Student: Which surface of the target does this binder cover? The target is uS11, a protein of the bacterial small ribosomal subunit.

Target: MVTTEKTTPTKKKKSKFQPRLLKGRGQAHIKSTYNNTIVSISDMNGNVICWSTSGRCGFKSAKKSTPYAAGVVVKTIAPQAKEAGIKEVDVLVRGIGPAREAAMRALAANGIQIVSIKDVTPVPHNGCRPKKPRRV

Starting binder: PSYYEELYKDFIDFLEMEIEFIEPKNGLERFIKIIKRFQKYFKLFSKEQLDKIKELIDKAITKAKRLQ

The predicted pose of the binder on its target:
């Protein structure tokens, strides 16, 4: 089923969507959790255009946080973002792990240029006390 | 209540992520747009699930007021 009604009728600015003048700058939000990777793409005005998660892409449990799953998530949403006129994004990431790098690489591979990367992982307030990581 | 449990869980994670990214300029507006877009699915959710979504809406409102 192939539809092009995304160009349609409600004066949504879709494929003439975004006039060429300023676009297609947007934001990509990437969060990597222990059992999921979540990516959303929005415009600079805050309108979330599309989002998905590795769970939505069919991955289970531990595989949801893998670099491969992150790539599939981006591959799922990038066409929608490009149809909305997004050509470049500021990436805001939260969480640590290889999945976030894979998501960023996948953005570029799907034709969305990364303009900047900002890690917005919050510093824990009461996390000032040192904790010994268990590296076993 | 487990049939659509995966959709619900992923949506909750998405909302929690978007709360973390709320900005002074358009933060609450963006969050509300997301909620409106997904309202059609809310009839598929249990009361407990809807209560969690309401909790997240309140959290977003509180953060947006703090950022002003």
């Amino acid at each position: 089923m192939v539809t092009t009604e995304k160009t349609t009728p409600t004066k949504k600015k879709k494929s003439k969507f975004q006039p060429r003048l300023l676009k297609g700058r947007g934001q990509a939000h990437i969060k990597s959790t222990y059992n999921n990777t979540i990516v959303s793409i929005s415009d600079m005005n805050g309108n979330v255009i599309c989002w998905s998660t590795s769970g939505r892409c069919g991955f289970k449990s531990a595989k949801k946080s893998t670099p491969y799953a992150a790539g599939v998530v981006v591959k799922t949403i990038a066409p929608q973002a490009k149809e909305a006129g997004i050509k470049e994004v500021d990436v805001l990431v939260r969480g640590i792990g290889p999945a976030r790098e894979a998501a960023m690489r996948a953005l570029a591979a799907n034709g969305i240029q990364i303009v900047s990367i900002k890690d917005v992982t919050p510093v824990p307030h009461n996390g000032c006390r040192p904790k010994k990581p268990r590296r076993v | 209540p487990s049939y659509y449990e995966e959709l619900y869980k992923d949506f909750i994670d998405f909302l929690e992520m978007e709360i973390e990214f709320i900005e002074p300029k358009n933060g609450l507006e963006r969050f509300i747009k997301i909620i409106k877009r997904f309202q059609k699915y809310f009839k598929l959710f249990s009361k407990e699930q809807l209560d969690k979504i309401k909790e997240l809406i309140d959290k977003a409102i509180t953060k947006a007021k703090r950022l002003q």

Tutor: It covers a sheet face that includes target H29, K31, I38, S40, W51, L92 and R94, plus the loop around V48 and a helix bearing R56. The binder's first two helices lie against it. The structures here are modeled, so every effect on binding is a prediction too.

Student: Taking that binder as the reference, what do F11Y and L44K do?

Tutor: They are predicted to be helpful, and this mutant becomes the reference. On helix 1, F11 only grazes target W51, whereas tyrosine rests against it. Position 44 makes no lasting target contact either way. Better aromatic packing is a plausible cause, though the replacements are not separated.

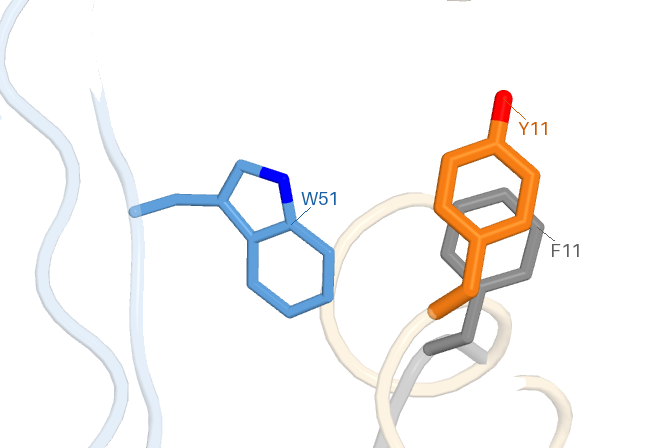
Binder F11Y beside target W51, with the old side chain gray, the new one orange and target residues blue. These views use one predicted model apiece and draw its polar contacts as dashes; a bond that most other predictions lack is treated as absent in the text.

Student: What about F42Y with K54R?

Tutor: Computed binding goes down. These positions, on helices 2 and 3, sit off the interface before and after. Elsewhere, binder Y11 loses target W51 and binder D13 loses its hydrogen bond to target N36, but the contacts do not reveal why.

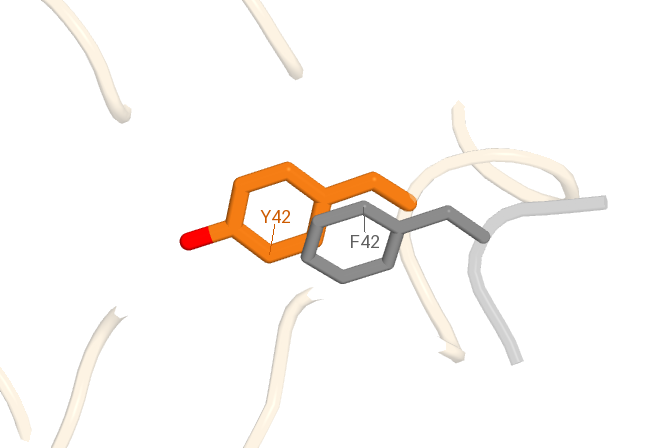
Binder F42Y, with no target residue near enough to draw.

Student: And L7Q, D10Y, D13L and E18T, all on helix 1?

Tutor: That mutant is predicted to bind worse, and it has no reliable placement on the target. In the reference, L7 brushes target R56, D10 hydrogen-bonds to target T53, D13 to target N36, and E18 to target H29 and S40. Removing those carboxylates together may cost too much polar pairing.

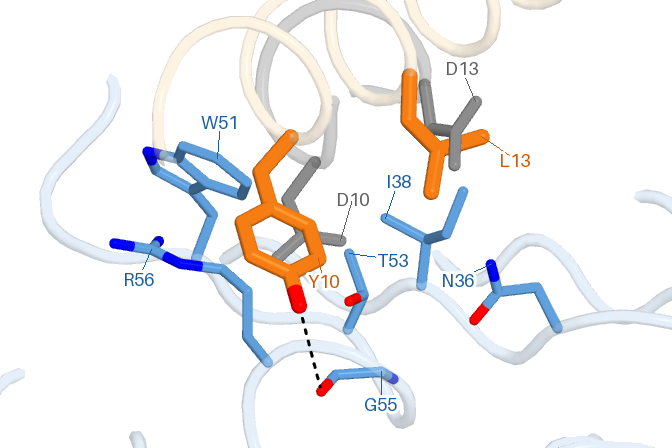
Binder D10Y and D13L near target N36, W51, T53 and R56.

Student: How does D10V with K33H fare?

Tutor: It is expected to reduce affinity greatly. Its position on the target is uncertain, so only the old contacts can guide us. Valine cannot reproduce D10's hydrogen bond to target T53, and histidine may be too short to reach the target N45 backbone as K33 does from helix 2.

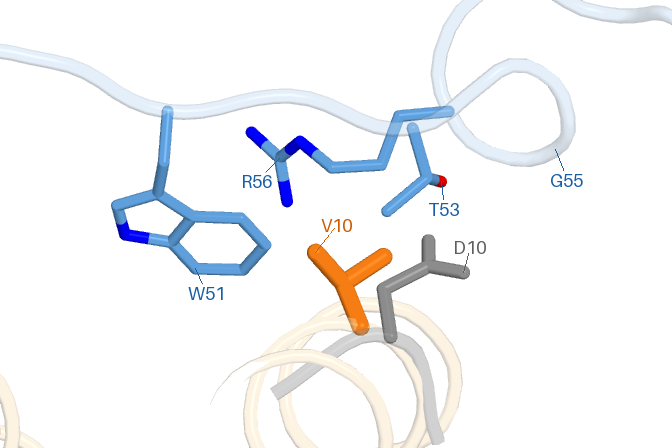
Binder D10V, laid onto the reference pose, near target W51, T53 and R56.

Student: Suppose we take L7N, D13E and F21Y.

Tutor: They are predicted to be harmless but bring no gain, so the reference stays. N7 still skims target R56, and E13 keeps the bond to target N36. Y21 occupies much the same pocket as F21, among target H29, L92, R94 and V120, adding hydrogen bonds to the target backbone. The cost of burying a hydroxyl may offset those bonds.

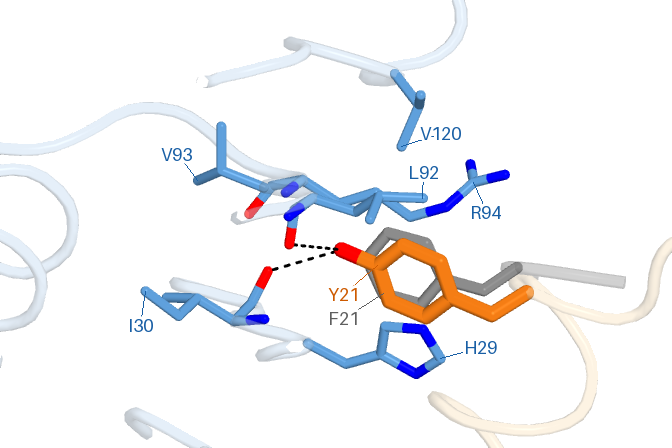
Binder F21Y among target H29, I30, L92, V93, R94 and V120.

Student: What happens with D10H and L50K?

Tutor: Computed binding is about unchanged, and neither is kept. Histidine gives up the hydrogen bond to target T53 but lies against target G55 as well as W51 and R56, perhaps an even trade. Position 50, on helix 3, stays clear of the target.

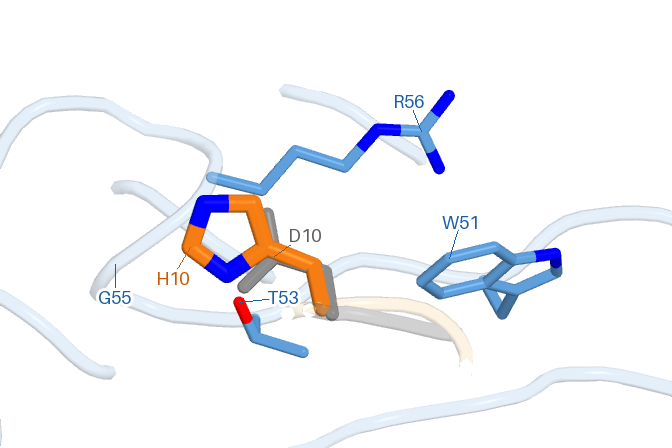
Binder D10H beside target W51, T53, G55 and R56.

Student: And Y11F, D13E and F14V?

Tutor: These are predicted to destabilize the complex, leaving no dependable arrangement to inspect. D13E appeared in a neutral mutant, so suspicion falls on the rings. Y11F undoes an adopted replacement beside target W51, and valine probably cannot fill the space F14 occupies among target S40, V48 and W51.

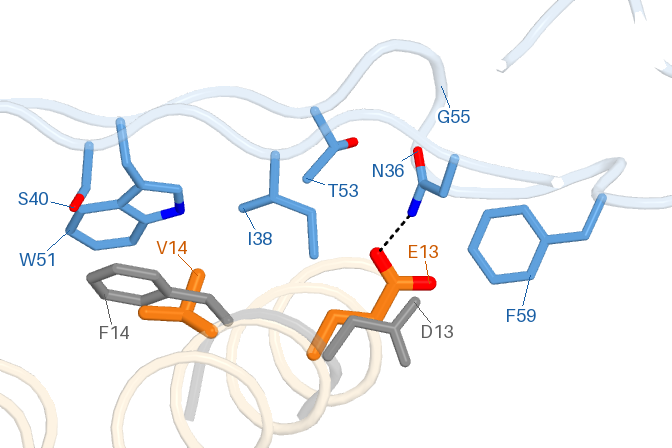
Binder F14V and D13E near target N36, I38, S40 and W51.

Student: What does D10K with K33N give?

Tutor: A mutant predicted to bind worse, whose docking is uncertain. Lysine would put a positive charge beside target R56, where D10 offers a negative one. Asparagine may fall short of the target N45 backbone that K33 reaches. Either could be responsible.

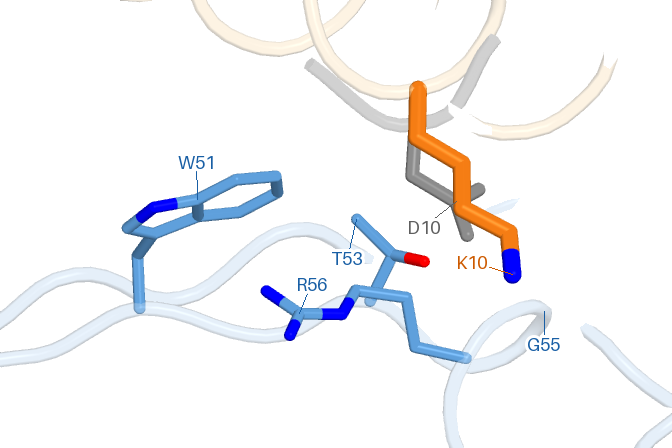
Binder D10K near target W51, T53, G55 and R56.

Student: How about E20D, R30Y, I34F and F38Y?

Tutor: The set is predicted to be harmful, and the binder shifts. The shorter D20 keeps the salt bridge to target R94 but loses the one to K31. On helix 2, Y30 lies along the target loop at N45 to N47, without R30's hydrogen bonds to target H29 and S42. F34 and Y38 both engage target W51, but that apparently does not repay the lost polar contacts.

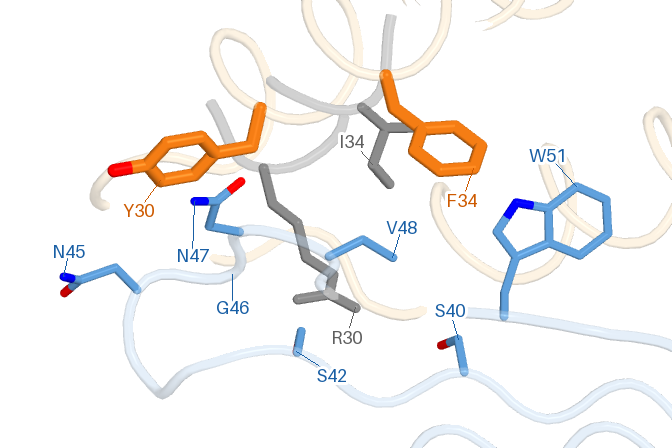
Binder R30Y and I34F near target S42, G46, N47, V48 and W51.

Student: What follows from M17W, E23H and R30S?

Tutor: Computed binding drops, with a shift in pose. M17 fits against target H29, K31 and I38, while the bulkier tryptophan leaves I38 and reaches toward R94. In the binder's loop, H23 loses E23's faint touch on target L92. S30 bonds to the backbone of target G46 and V48 instead of to H29 and S42. The large ring may displace helix 1, though its effect is not isolated.

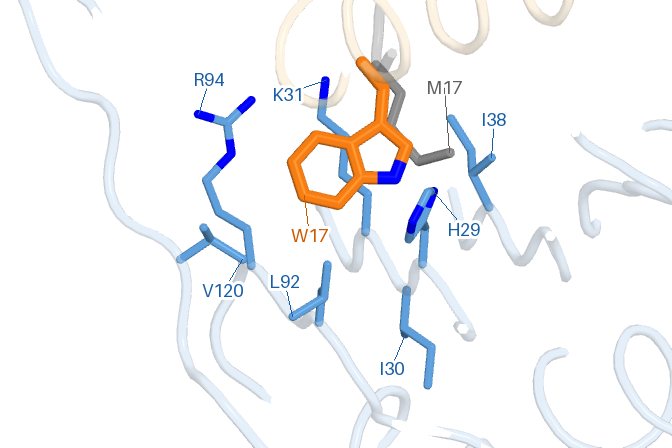
Binder M17W among target H29, I30, K31, I38 and R94.

Student: And L7H with E20R?

Tutor: This pair is expected to reduce affinity. H7 makes fuller contact with target R56 than leucine does. However, E20 forms salt bridges with target K31 and R94, and arginine puts a like charge beside both. Repulsion is the likeliest explanation.

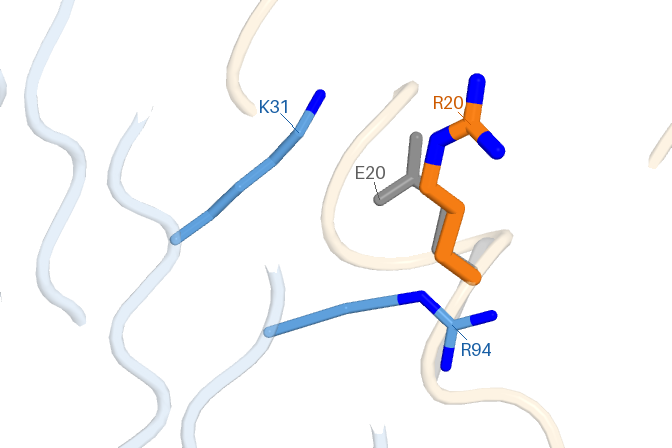
Binder E20R beside target K31 and R94.

Student: What do E18M and R30L do?

Tutor: They are predicted to destabilize the complex, and the binder finds no convincing seat. In the reference, E18 and R30 hydrogen-bond to target H29, S40 and S42 between them. Hydrophobic side chains would presumably leave that polar patch without partners.

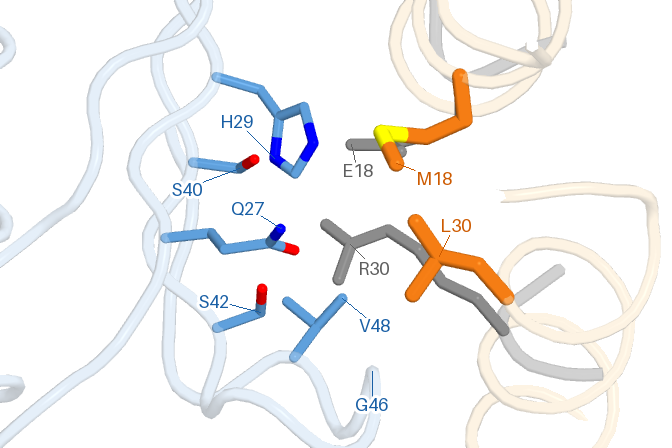
Binder R30L and E18M near target H29, S40, S42 and G46.

Student: Consider F14D, E20W and F21I.

Tutor: Computed binding falls sharply, and the pose cannot be trusted. Aspartate puts a charge where F14 meets target V48 and W51, tryptophan cannot form E20's salt bridges, and isoleucine lacks the ring that F21 sets beside target L92 and V120. All could contribute.

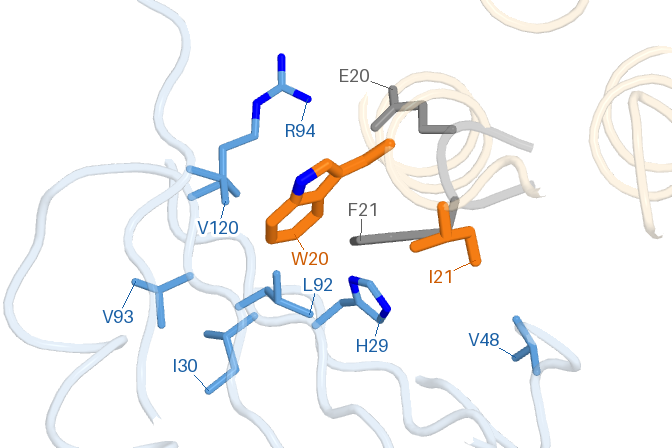
Binder E20W and F21I near target H29, L92, R94 and V120.

Student: What about L7E, D10H, I19L and I22L?

Tutor: Together they are expected to enhance affinity, giving a new reference. E7 forms a salt bridge with target R56, which leucine only brushed. H10 again trades the target T53 bond for contact with G55, and positions 19 and 22 stay off the interface. Since D10H was part of a neutral mutant, the salt bridge is the leading explanation, though an unproven one.

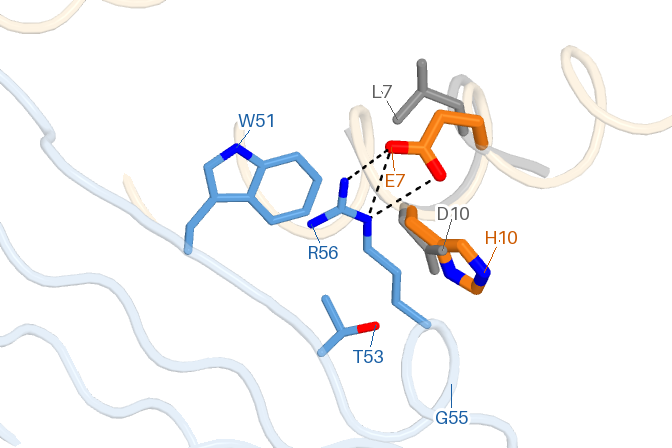
Binder D10H and L7E beside target W51, T53, G55 and R56.

Student: How do F21A and I34M compare with that?

Tutor: They are predicted to be very harmful. M34 touches target V48 just as isoleucine does. Alanine, though, only grazes target H29, vacating the pocket that F21 fills among target I30, L92, V93, R94 and V120. Binder E20 also loses its packing against target K31. The empty pocket probably accounts for most of the loss.

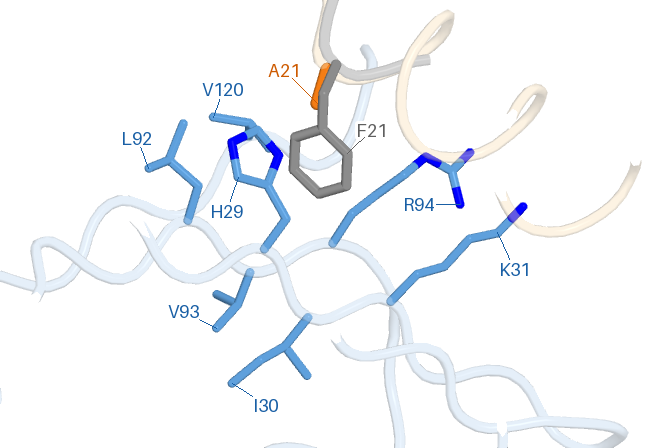
Binder F21A near target H29, I30, L92, R94 and V120.

Student: And H10Q with F14L?

Tutor: The mutant is predicted to bind worse. Q10 retains target R56 but loses W51 and G55, while L14 retains target W51 but loses S40 and V48. Binder E7's salt bridge disappears too. Flat rings seem to cover this region better than these replacements do.

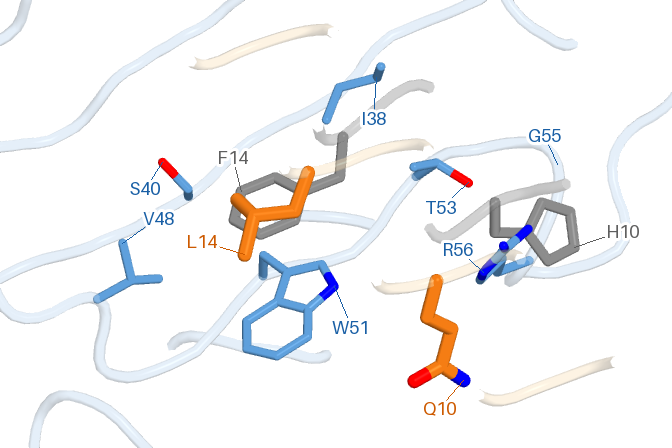
Binder H10Q and F14L near target S40, V48, W51, G55 and R56.

Student: What is the result of Y8N and F38A?

Tutor: They are predicted to stabilize the complex, and both enter the reference. Position 8 has no lasting target contact, and alanine gives up F38's contact with target W51, while binder E7 settles closer against target R56. The contacts do not really explain the gain, but they suggest the ring at 38 is dispensable.

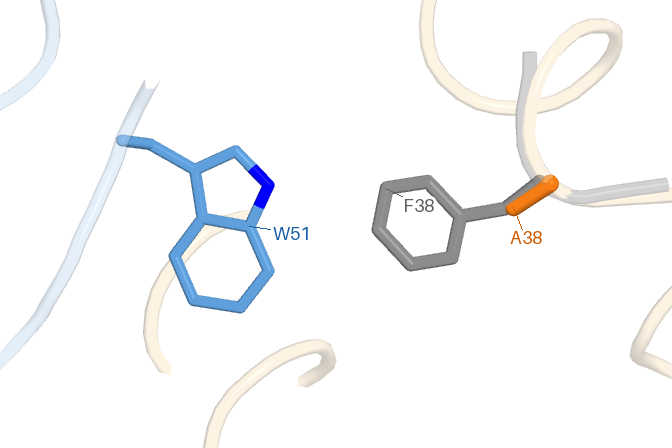
Binder F38A near target W51.

Student: How about E7L, H10D, Y11F and P24A?

Tutor: Computed binding goes down. L7 touches target R56 without a salt bridge. D10 hydrogen-bonds to target N36, T53 and the R56 backbone, but loses histidine's contact with W51 and G55. F11 still meets target W51, and loop position 24 stays away from the target. The missing charge pair is a reasonable suspect, though several earlier replacements are undone at once.

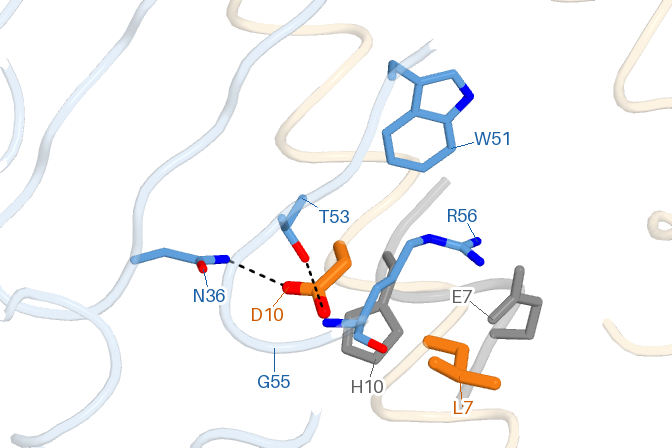
Binder H10D and E7L near target N36, W51, T53, G55 and R56.

Student: And E6R, E23P and K43S?

Tutor: These are predicted to be helpful and are carried forward. None of the new side chains holds a contact with the target, and P23 gives up E23's hydrogen bond to target Q27. Binder R30 gains a bond to the target G46 backbone. Proline might stiffen the binder's loop, but the contacts leave the cause open.

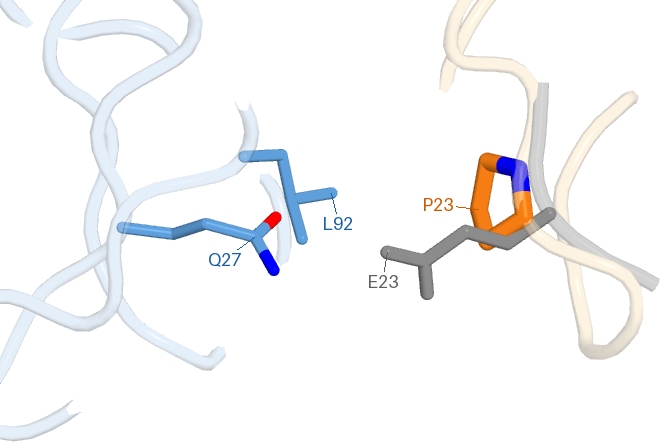
Binder E23P near target Q27 and L92.

Student: Which design is best overall?

Tutor: That latest mutant, which is predicted to bind far better than the start and has a confidently modeled interface. It carries E6R, L7E, Y8N, D10H, F11Y, I19L, I22L, E23P, F38A, K43S and L44K.

Final binder: PSYYERENKHYIDFLEMELEFLPPKNGLERFIKIIKRAQKYFSKFSKEQLDKIKELIDKAITKAKRLQ

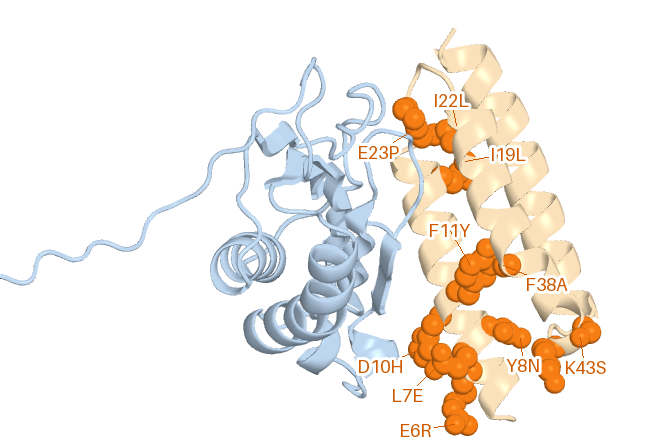
The whole final complex, with the target pale blue, the binder pale orange and side chains that differ from the start as orange spheres.

Student: So what does this target want from a binder?

Tutor: The predictions favor aromatic rings along helix 1: phenylalanine at 21 in the pocket by target L92 and V120, with tyrosine tolerated, and F14, Y11 and H10 around target W51. Flexible M17 and hydrophobic I34 complete the packing against target I38 and V48.

Around these, they favor glutamate at binder 7 facing target R56, and at 20 facing target K31 and R94. Binder E18 and R30 supply hydrogen bonds to the polar patch of target H29, S40 and S42, while binder K33 and R37 reach the target loop at N47 and V48.

They weigh against shrinking the rings at 14 or 21, placing positive charge at 10 or 20, and stripping hydrogen-bonding groups from 18 and 30. Added bulk at 17 or on helix 2 shows no predicted benefit. Because the replacements come in groups, each of these preferences is an inference.